Editing a nanobody against a peptidase C39-like protein

The target is a peptidase C39-like domain-containing protein from Micromonospora.

Target sequence, possibly a single domain: MTQFQALAGYVGQLQQKNNWCWNATTVSVAHHYNKMTDWTQCTLATAVLNDKYSGWFAQNPGQPKFDCCGPNGGPWNCNEGWWPDEGPLQKVGHKADGPRLGVLPKQEIAQEVTGNRPILVNIAWAGGGGHIVNIFGYHHLADGTVTDVWVHDPWDGMYIIPYEELRDKYKTNGTWTASMKSRP

Starting nanobody, numbered sequentially along the chain: QVQLQQSGGGLVQAGGSLRLSCAASGRTFSIRFMGWFRQAPGKEREFVGGIFRRSGSATYADSVRGRFTISRDDAKATVYLQMNSLKPEDTAVYYCATPTDLLGIRYVEYYDIWGQGTQVTVSS

Modelled complex:
């Protein structure tokens, strides 16, 4: 008989712009740890992009900063793509200590989920580019062996797939290449 | 209410191809995922694949990945299952269906609206 563990009350946001998988996954983590958080996708984008381009703004003091919550998304295009580092999760204050990890073994997924912690997963597409999804639950056998994972994909929503599918053949052409653990 | 009308199917030799259609009518804006299932004689219905409305991306069972392709025509509110390189073990009644909840897209019990089914027979 298959049993499951999942993060109570986790709500995965859909991405509000085509390139905001990093954003929707990160804001969803922030809301998981603090249901009263002020973080939204546009406020996170504003904060992260102004940090990313701070050197350029220092050299161009007459230019407006990003304001992704402003009218028409503000003076700059905020629809920037995938972050390869821990920046957004650090910005919201929910990055776990330690390095960026590879594919997590089944036992670590169980440890994180039972510890009430979402996991951010980087997918690489065979044709180039990437995507980010969150793990927020799992199914297991009676002996505790993980079989399926509960996935928040900011493109589509939340659904359950086999662990090996997420690892090796996500949406056919995607592979799991890196992971980031979160903390309260 | 949503209604699903299937078409296509039939008899084909191994290695051949067929395309199944699933036309939705009624409150089609409520469909978030269209799934395909199949049921061989004496077996339970099994997930074949499906397509997400929002992204247009598709997912497939291992047994058909690489051979079957799911696509859609939003103007006709129709989803297609293109079946290539057919094998005798693909013989089954094929159903399109829509789930009440995206969480369980792989599980038959999450689906409450079903097409009428169409027979696909693959001869050796």
């Amino acid at each position: 008989m298959t049993q499951f563990q999942a993060l109570a009350g986790y709500v995965g946001q859909l991405q509000q712009k085509n390139n905001w998988c990093w954003n929707a996954t990160t804001v969803s983590v922030a809301h998981h740890y603090n249901k009263m958080t002020d973080w939204t996708q546009c406020t996170l984008a504003t904060a992260v992009l102004n940090d990313k381009y701070s050197g350029w703004f220092a050299q161009n003091p007459g230019q407006p900063k990003f304001d992704c919550c402003g009218p028409n998304g503000g003076p700059w295009n905020c629809n920037e793509g995938w972050w390869p580092d821990e920046g957004p999760l650090q910005k919201v204050g929910h990055k776990a200590d330690g390095p960026r990890l590879g594919v997590l073994p089944k036992q670590e997924i169980a440890q994180e989920v039972t510890g009430n912690r979402p996991i951010l997963v980087n997918i690489a597409w065979a044709g180039g580019g990437g995507h980010i999804v969150n793990i927020f639950g799992y199914h297991h056998l009676a002996d505790g062996t993980v079989t399926d994972v509960w996935v928040h994909d900011p493109w589509d929503g939340m659904y359950i797939i086999p662990y090996e599918e997420l690892r090796d053949k996500y949406k056919t052409n995607g592979t799991w290449t890196a992971s980031m653990k979160s903390r309260p | 209410q949503v209604q699903l009308q299937q078409s296509g199917g039939g008899l084909v030799q191994a290695g051949g191809s067929l395309r199944l259609s699933c036309a939705a009518s009624g409150r089609t804006f409520s469909i978030r995922f269209m799934g395909w299932f199949r049921q061989a004689p004496g077996k339970e219905r099994e997930f074949v694949g499906g397509i997400f409305r929002r992204s247009g991306s598709a997912t497939y069972a291992d047994s058909v990945r690489g051979r079957f392709t799911i696509s859609r025509d939003d103007a006709k509110a129709t989803v297609y299952l293109q079946m290539n390189s057919l094998k005798p073990e693909d013989t089954a009644v094929y159903y399109c269906a829509t789930p009440t909840d995206l969480l369980g897209i792989r599980y038959v019990e999450y689906y409450d609206i079903w097409g009428q089914g169409t027979q696909v027979t693959v001869s050796s």

Every structure, contact and ranking described here comes from a model's prediction rather than from an experiment.

What does T100P do in the binder's CDR3? The variant ranks about the same, so the starting design remains the template, the best design so far and the one that receives the next edit. Neither threonine nor proline keeps a steady contact with the target. Nearby, binder Leu103 loses a backbone hydrogen bond to target Met158, at no evident cost.

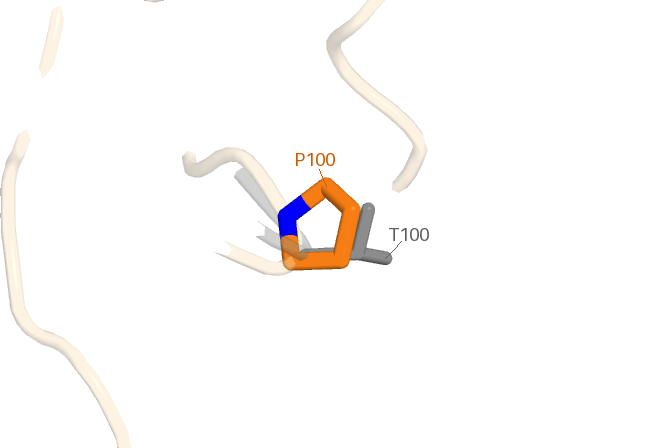
T100P, with the old side chain gray and the new one orange; target residues, blue in close-ups, are too distant to appear. The close-ups each come from a single predicted structure, whose polar contacts are dashed; the text goes by what most predictions agree on, which may be fewer bonds.

How does L102I, also in CDR3, fare? It ranks better and joins the template. Leucine only grazes target Asp156, Met158 and Tyr159, and isoleucine brushes the same residues plus Gly157. The contacts hardly explain the gain, though branching closer to the backbone may steady the loop.

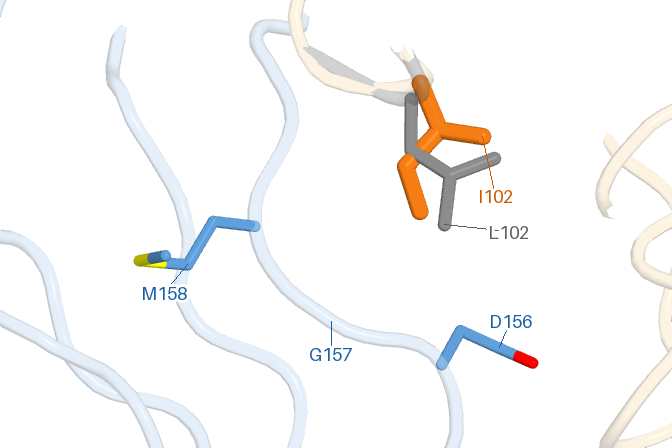
L102I beside target Asp156, Gly157 and Met158.

What happens with R106L in CDR3? This variant ranks far worse and is dropped. Binder Arg106 forms a salt bridge with Glu165, on a target helix. Leucine can offer that acid neither a charge nor a side-chain hydrogen bond, which may be why the binder can no longer be placed confidently.

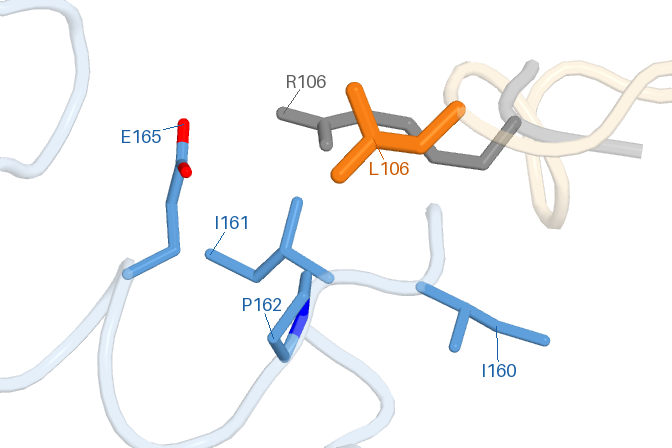
R106L with target Ile160, Ile161, Pro162 and Glu165.

And R106Y? It ranks worse, so arginine stays. Tyrosine rests against target Pro162 and Glu165 and replaces the salt bridge with a hydrogen bond. Binder Tyr107 gains contacts with target Met1 and Asp148, but binder Phe52, Thr59 and Arg65 lose contacts with target Lys171, Glu165 and Lys169, respectively. A neutral hydrogen bond seems only a partial substitute for the charge pair.

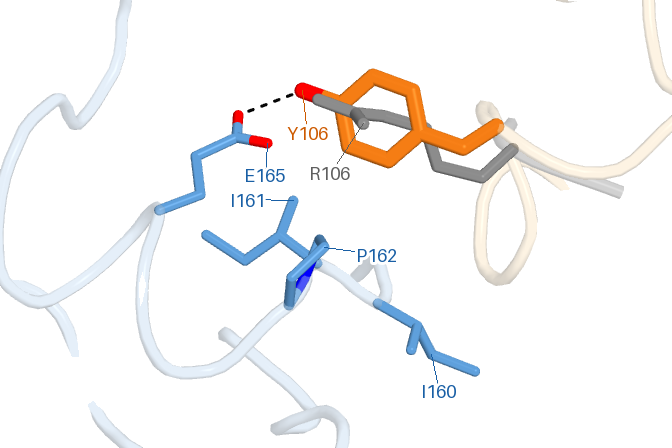
R106Y near target Ile160, Ile161, Pro162 and Glu165.

Where does R106D rank? Far worse than the template, which keeps Arg106. The salt bridge gives way to an uncertain binding arrangement. Aspartate would bring a negative charge toward target Glu165, probably turning attraction into repulsion.

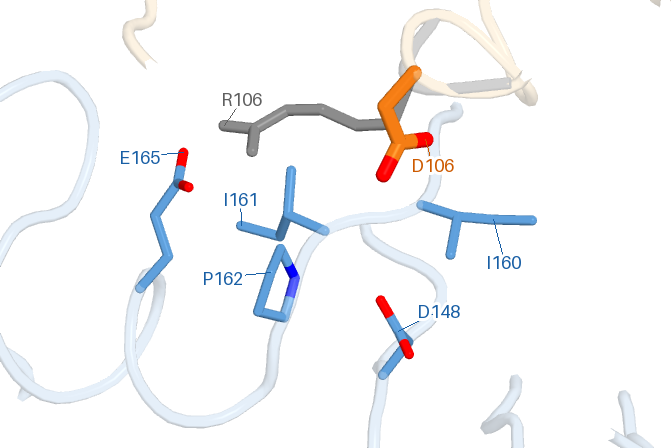
R106D laid onto the earlier design's pose, with target Asp148, Ile160, Ile161, Pro162 and Glu165.

What comes of F52L in CDR2? The variant ranks far worse and is set aside. In the template, binder Phe52 lies against target Asp156, Tyr159 and Lys171, whereas with leucine no reliable pose emerges. Leucine is also hydrophobic, which suggests that the ring's size and flat face matter.

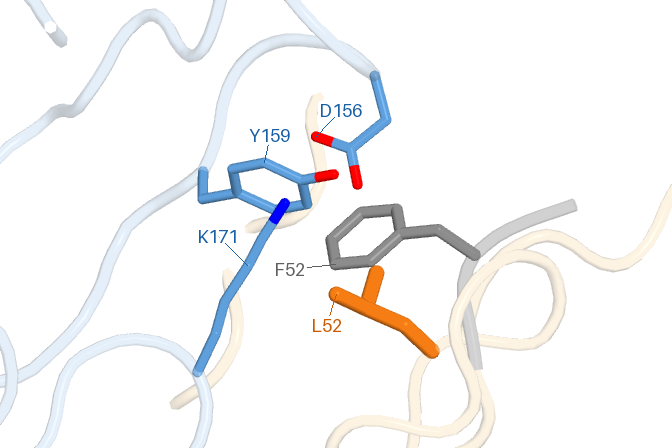
F52L among target Asp156, Tyr159 and Lys171.

How about I105W in CDR3? This edit ranks better and is carried forward with L102I. Isoleucine contacts target Tyr159, while tryptophan reaches both Tyr159 and Ile161, plausibly covering more of the strand's nonpolar surface.

Other contacts shift too and may contribute. Binder Thr59 trades its hydrogen bond to target Glu165 for one to Thr172, and takes over from binder Ser57 in packing against target Lys171. The backbone of binder Tyr60 also bonds to target Thr172, and binder Arg65 is no longer close to the like charge of target Lys169.

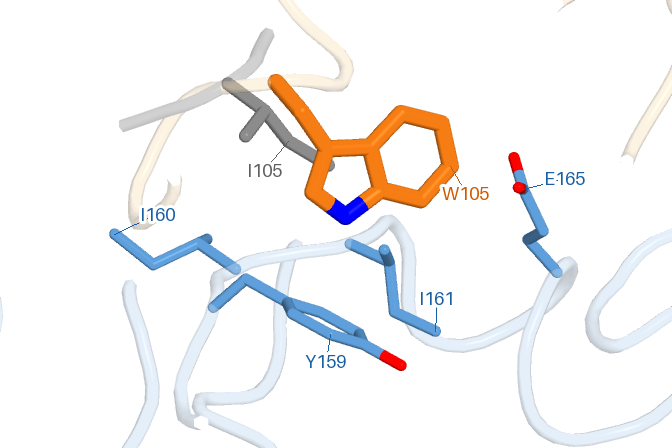
I105W alongside target Tyr159, Ile160, Ile161 and Glu165.

What is the effect of F52S? The design ranks far worse, and phenylalanine is retained. A small, polar serine presumably cannot fill the ring's place against target Asp156, Tyr159 and Lys171, and the model is left unsure where the binder sits.

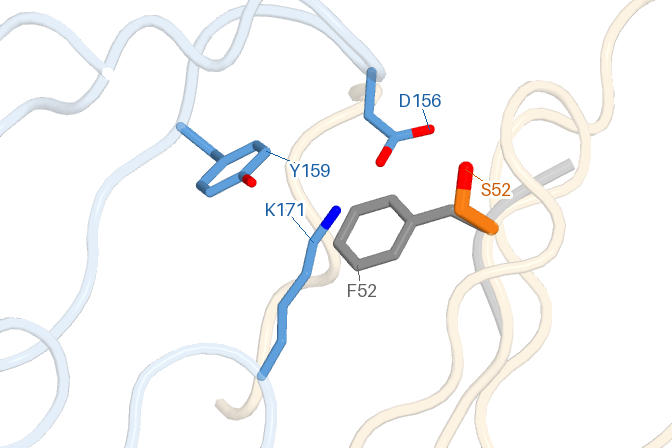
F52S laid onto the earlier design's pose, with target Asp156, Tyr159 and Lys171.

How does F29S in CDR1 compare? It ranks better, and the template now carries F29S, L102I and I105W. Neither phenylalanine nor serine touches the target consistently, so the contacts leave this improvement unexplained.

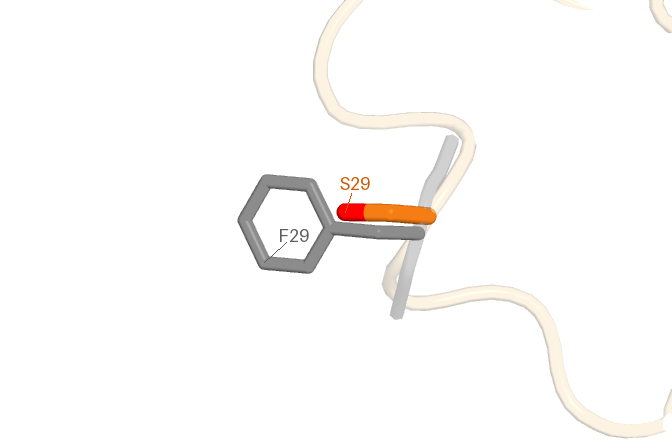
F29S, with no target residue near enough to draw.

What does R53Q in CDR2 do? The ranking is essentially unchanged, and the edit is not adopted. Neither side chain engages the target steadily, so this charge appears dispensable. Binder Ser57 gains a hydrogen bond to target Asp156 and packing against Lys171, without a clear benefit.

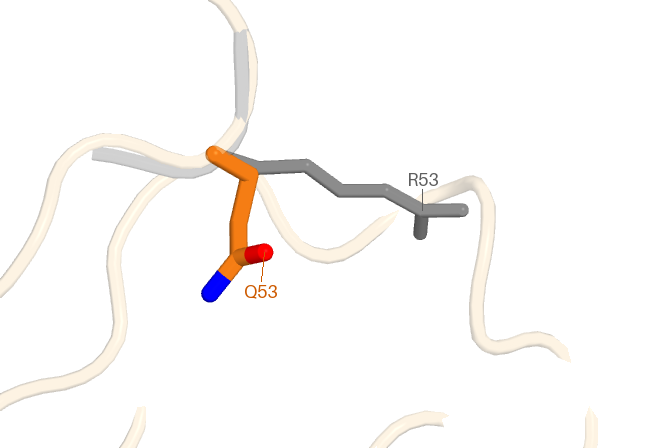
R53Q, with no target residue within drawing range.

What follows from S57Y, in the same loop? It ranks far worse, so serine stays. Binder Ser57 hydrogen-bonds to target Lys171, whereas tyrosine leans on that lysine and bonds to target Thr172. Binder Phe52 and Thr59 both lose their packing against the lysine, and Thr59 loses its own bond to target Thr172.

New contacts from binder Arg54, Ile102 and Leu103 to target Trp155, Gly157 and Met158 do not compensate. The bulky ring seems to win its contacts at its neighbors' expense.

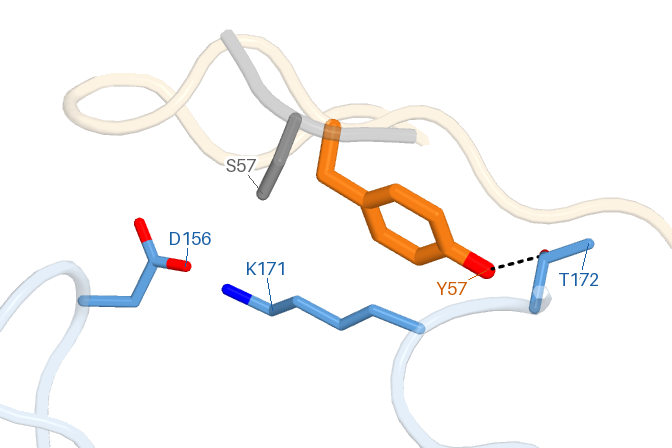
S57Y next to target Asp156, Lys171 and Thr172.

How does the design respond to F52K? It ranks far worse, leaving the template as it is. Lysine could in principle pair with target Asp156, but the complex is not confidently predicted. As with leucine and serine, loss of the ring against target Tyr159 is a likely cause, and a positive charge near target Lys171 may add to it.

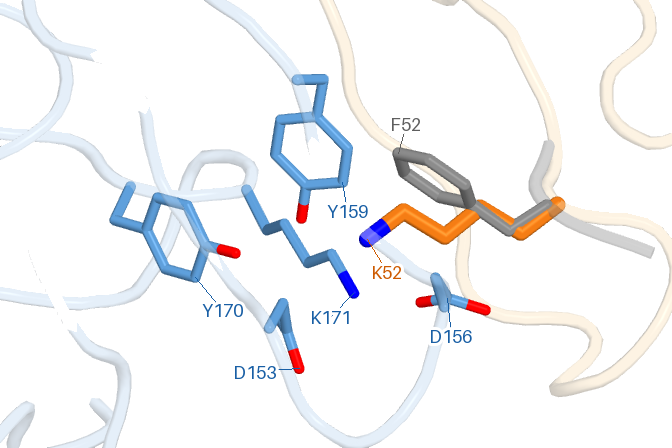
F52K laid onto the earlier design's pose, with target Asp153, Asp156, Tyr159, Tyr170 and Lys171.

What about I102P in CDR3? Proline ranks worse, and isoleucine is kept. Light contacts with target Met158 and Tyr159 persist, while the one with Asp156 disappears. So small a difference explains little, but proline's constrained backbone may suit the loop less well.

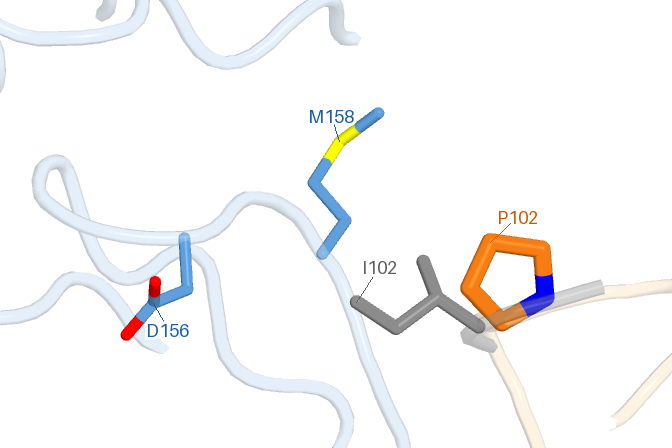
I102P beside target Asp156 and Met158.

Where does A58W in CDR2 leave the design? It ranks about level with the template and is not taken up. Alanine just skims target Lys171, whereas tryptophan settles against Thr172 and Asn173. Binder Ser57 adds contacts with target Trp155, Asp156 and Lys171, but binder Thr59 loses its hydrogen bond to target Thr172. The gains and the loss may cancel.

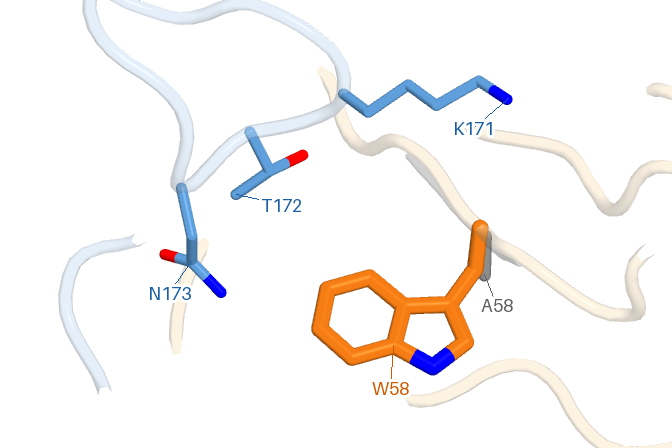
A58W with target Lys171, Thr172 and Asn173.

How does F52S fare now that the template includes F29S? Once more it ranks far worse and is discarded. Without the ring against target Asp156, Tyr159 and Lys171, the binder again finds no dependable placement, so the CDR1 edit does not make up for its loss.

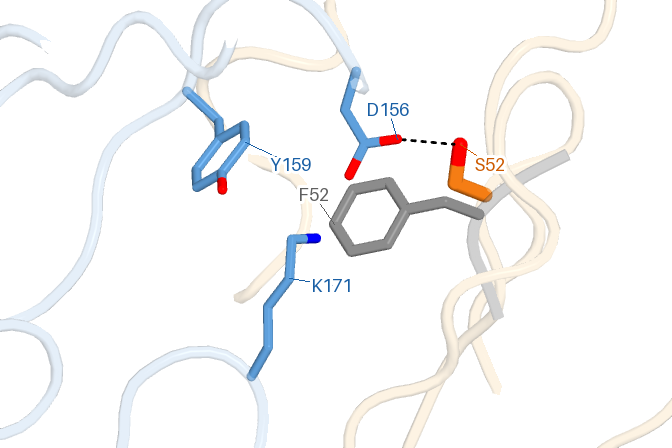
F52S near target Asp156, Tyr159 and Lys171.

What does S55R bring to CDR2? The variant ranks far worse, and serine remains. Binder Ser55 touches target Trp155 and hydrogen-bonds to Asp156 through both its backbone and its side chain. Arginine keeps only the tryptophan contact. Although its charge complements the aspartate, it is probably too long for this close fit.

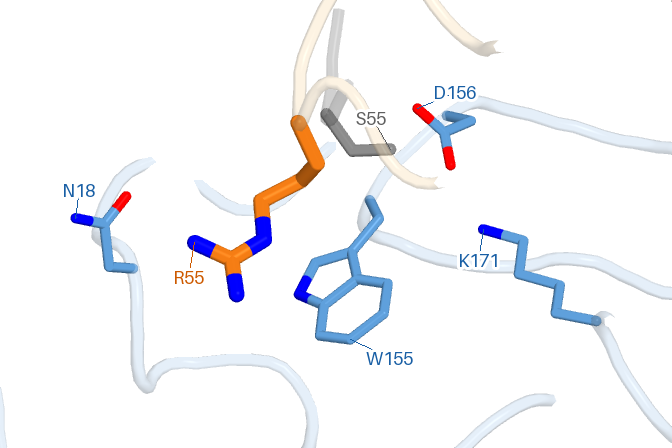
S55R among target Asn18, Trp155, Asp156 and Lys171.

Which design is best overall? The template carrying F29S, L102I and I105W, which ranks far better than the start and has a confidently predicted interface.

Its sequence: QVQLQQSGGGLVQAGGSLRLSCAASGRTSSIRFMGWFRQAPGKEREFVGGIFRRSGSATYADSVRGRFTISRDDAKATVYLQMNSLKPEDTAVYYCATPTDILGWRYVEYYDIWGQGTQVTVSS

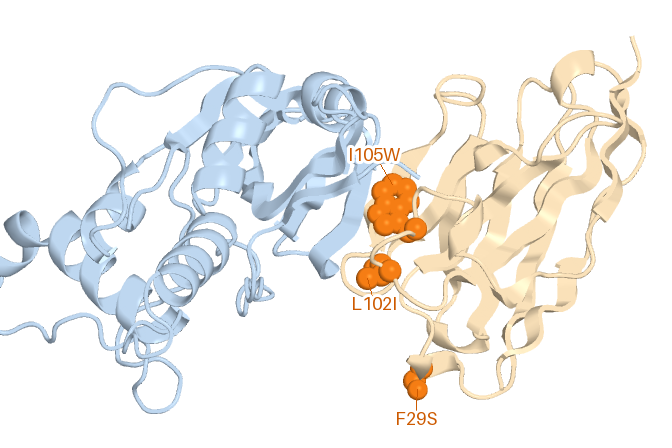
The whole final complex, with the target pale blue, the binder pale orange and the side chains from F29S, L102I and I105W as orange spheres.

What does this target want from a binder? In CDR3, the predictions favor nonpolar cover for the target strand from Tyr159 to Ile161, supplied by binder Leu103, Tyr107 and a large aromatic at 105. They also favor isoleucine at 102 and a positive arginine at 106, facing target Glu165. In CDR2, they favor phenylalanine at 52 and small hydrogen-bonding serines at 55 and 57, beside target Asp156 and Lys171.

Binder Arg54 bonds to the target backbone at Gln15 and Trp155, while binder Thr59, Tyr60, Asp62 and Arg65 engage the target loop from Lys169 to Asn173. Like Leu103 and Tyr107, these binder residues are never edited, so their importance is inferred from contacts alone.

The predictions argue against removing the binder's ring at 52, neutralizing or reversing the charge at 106, placing bulky side chains at 55 or 57, and putting proline at 102.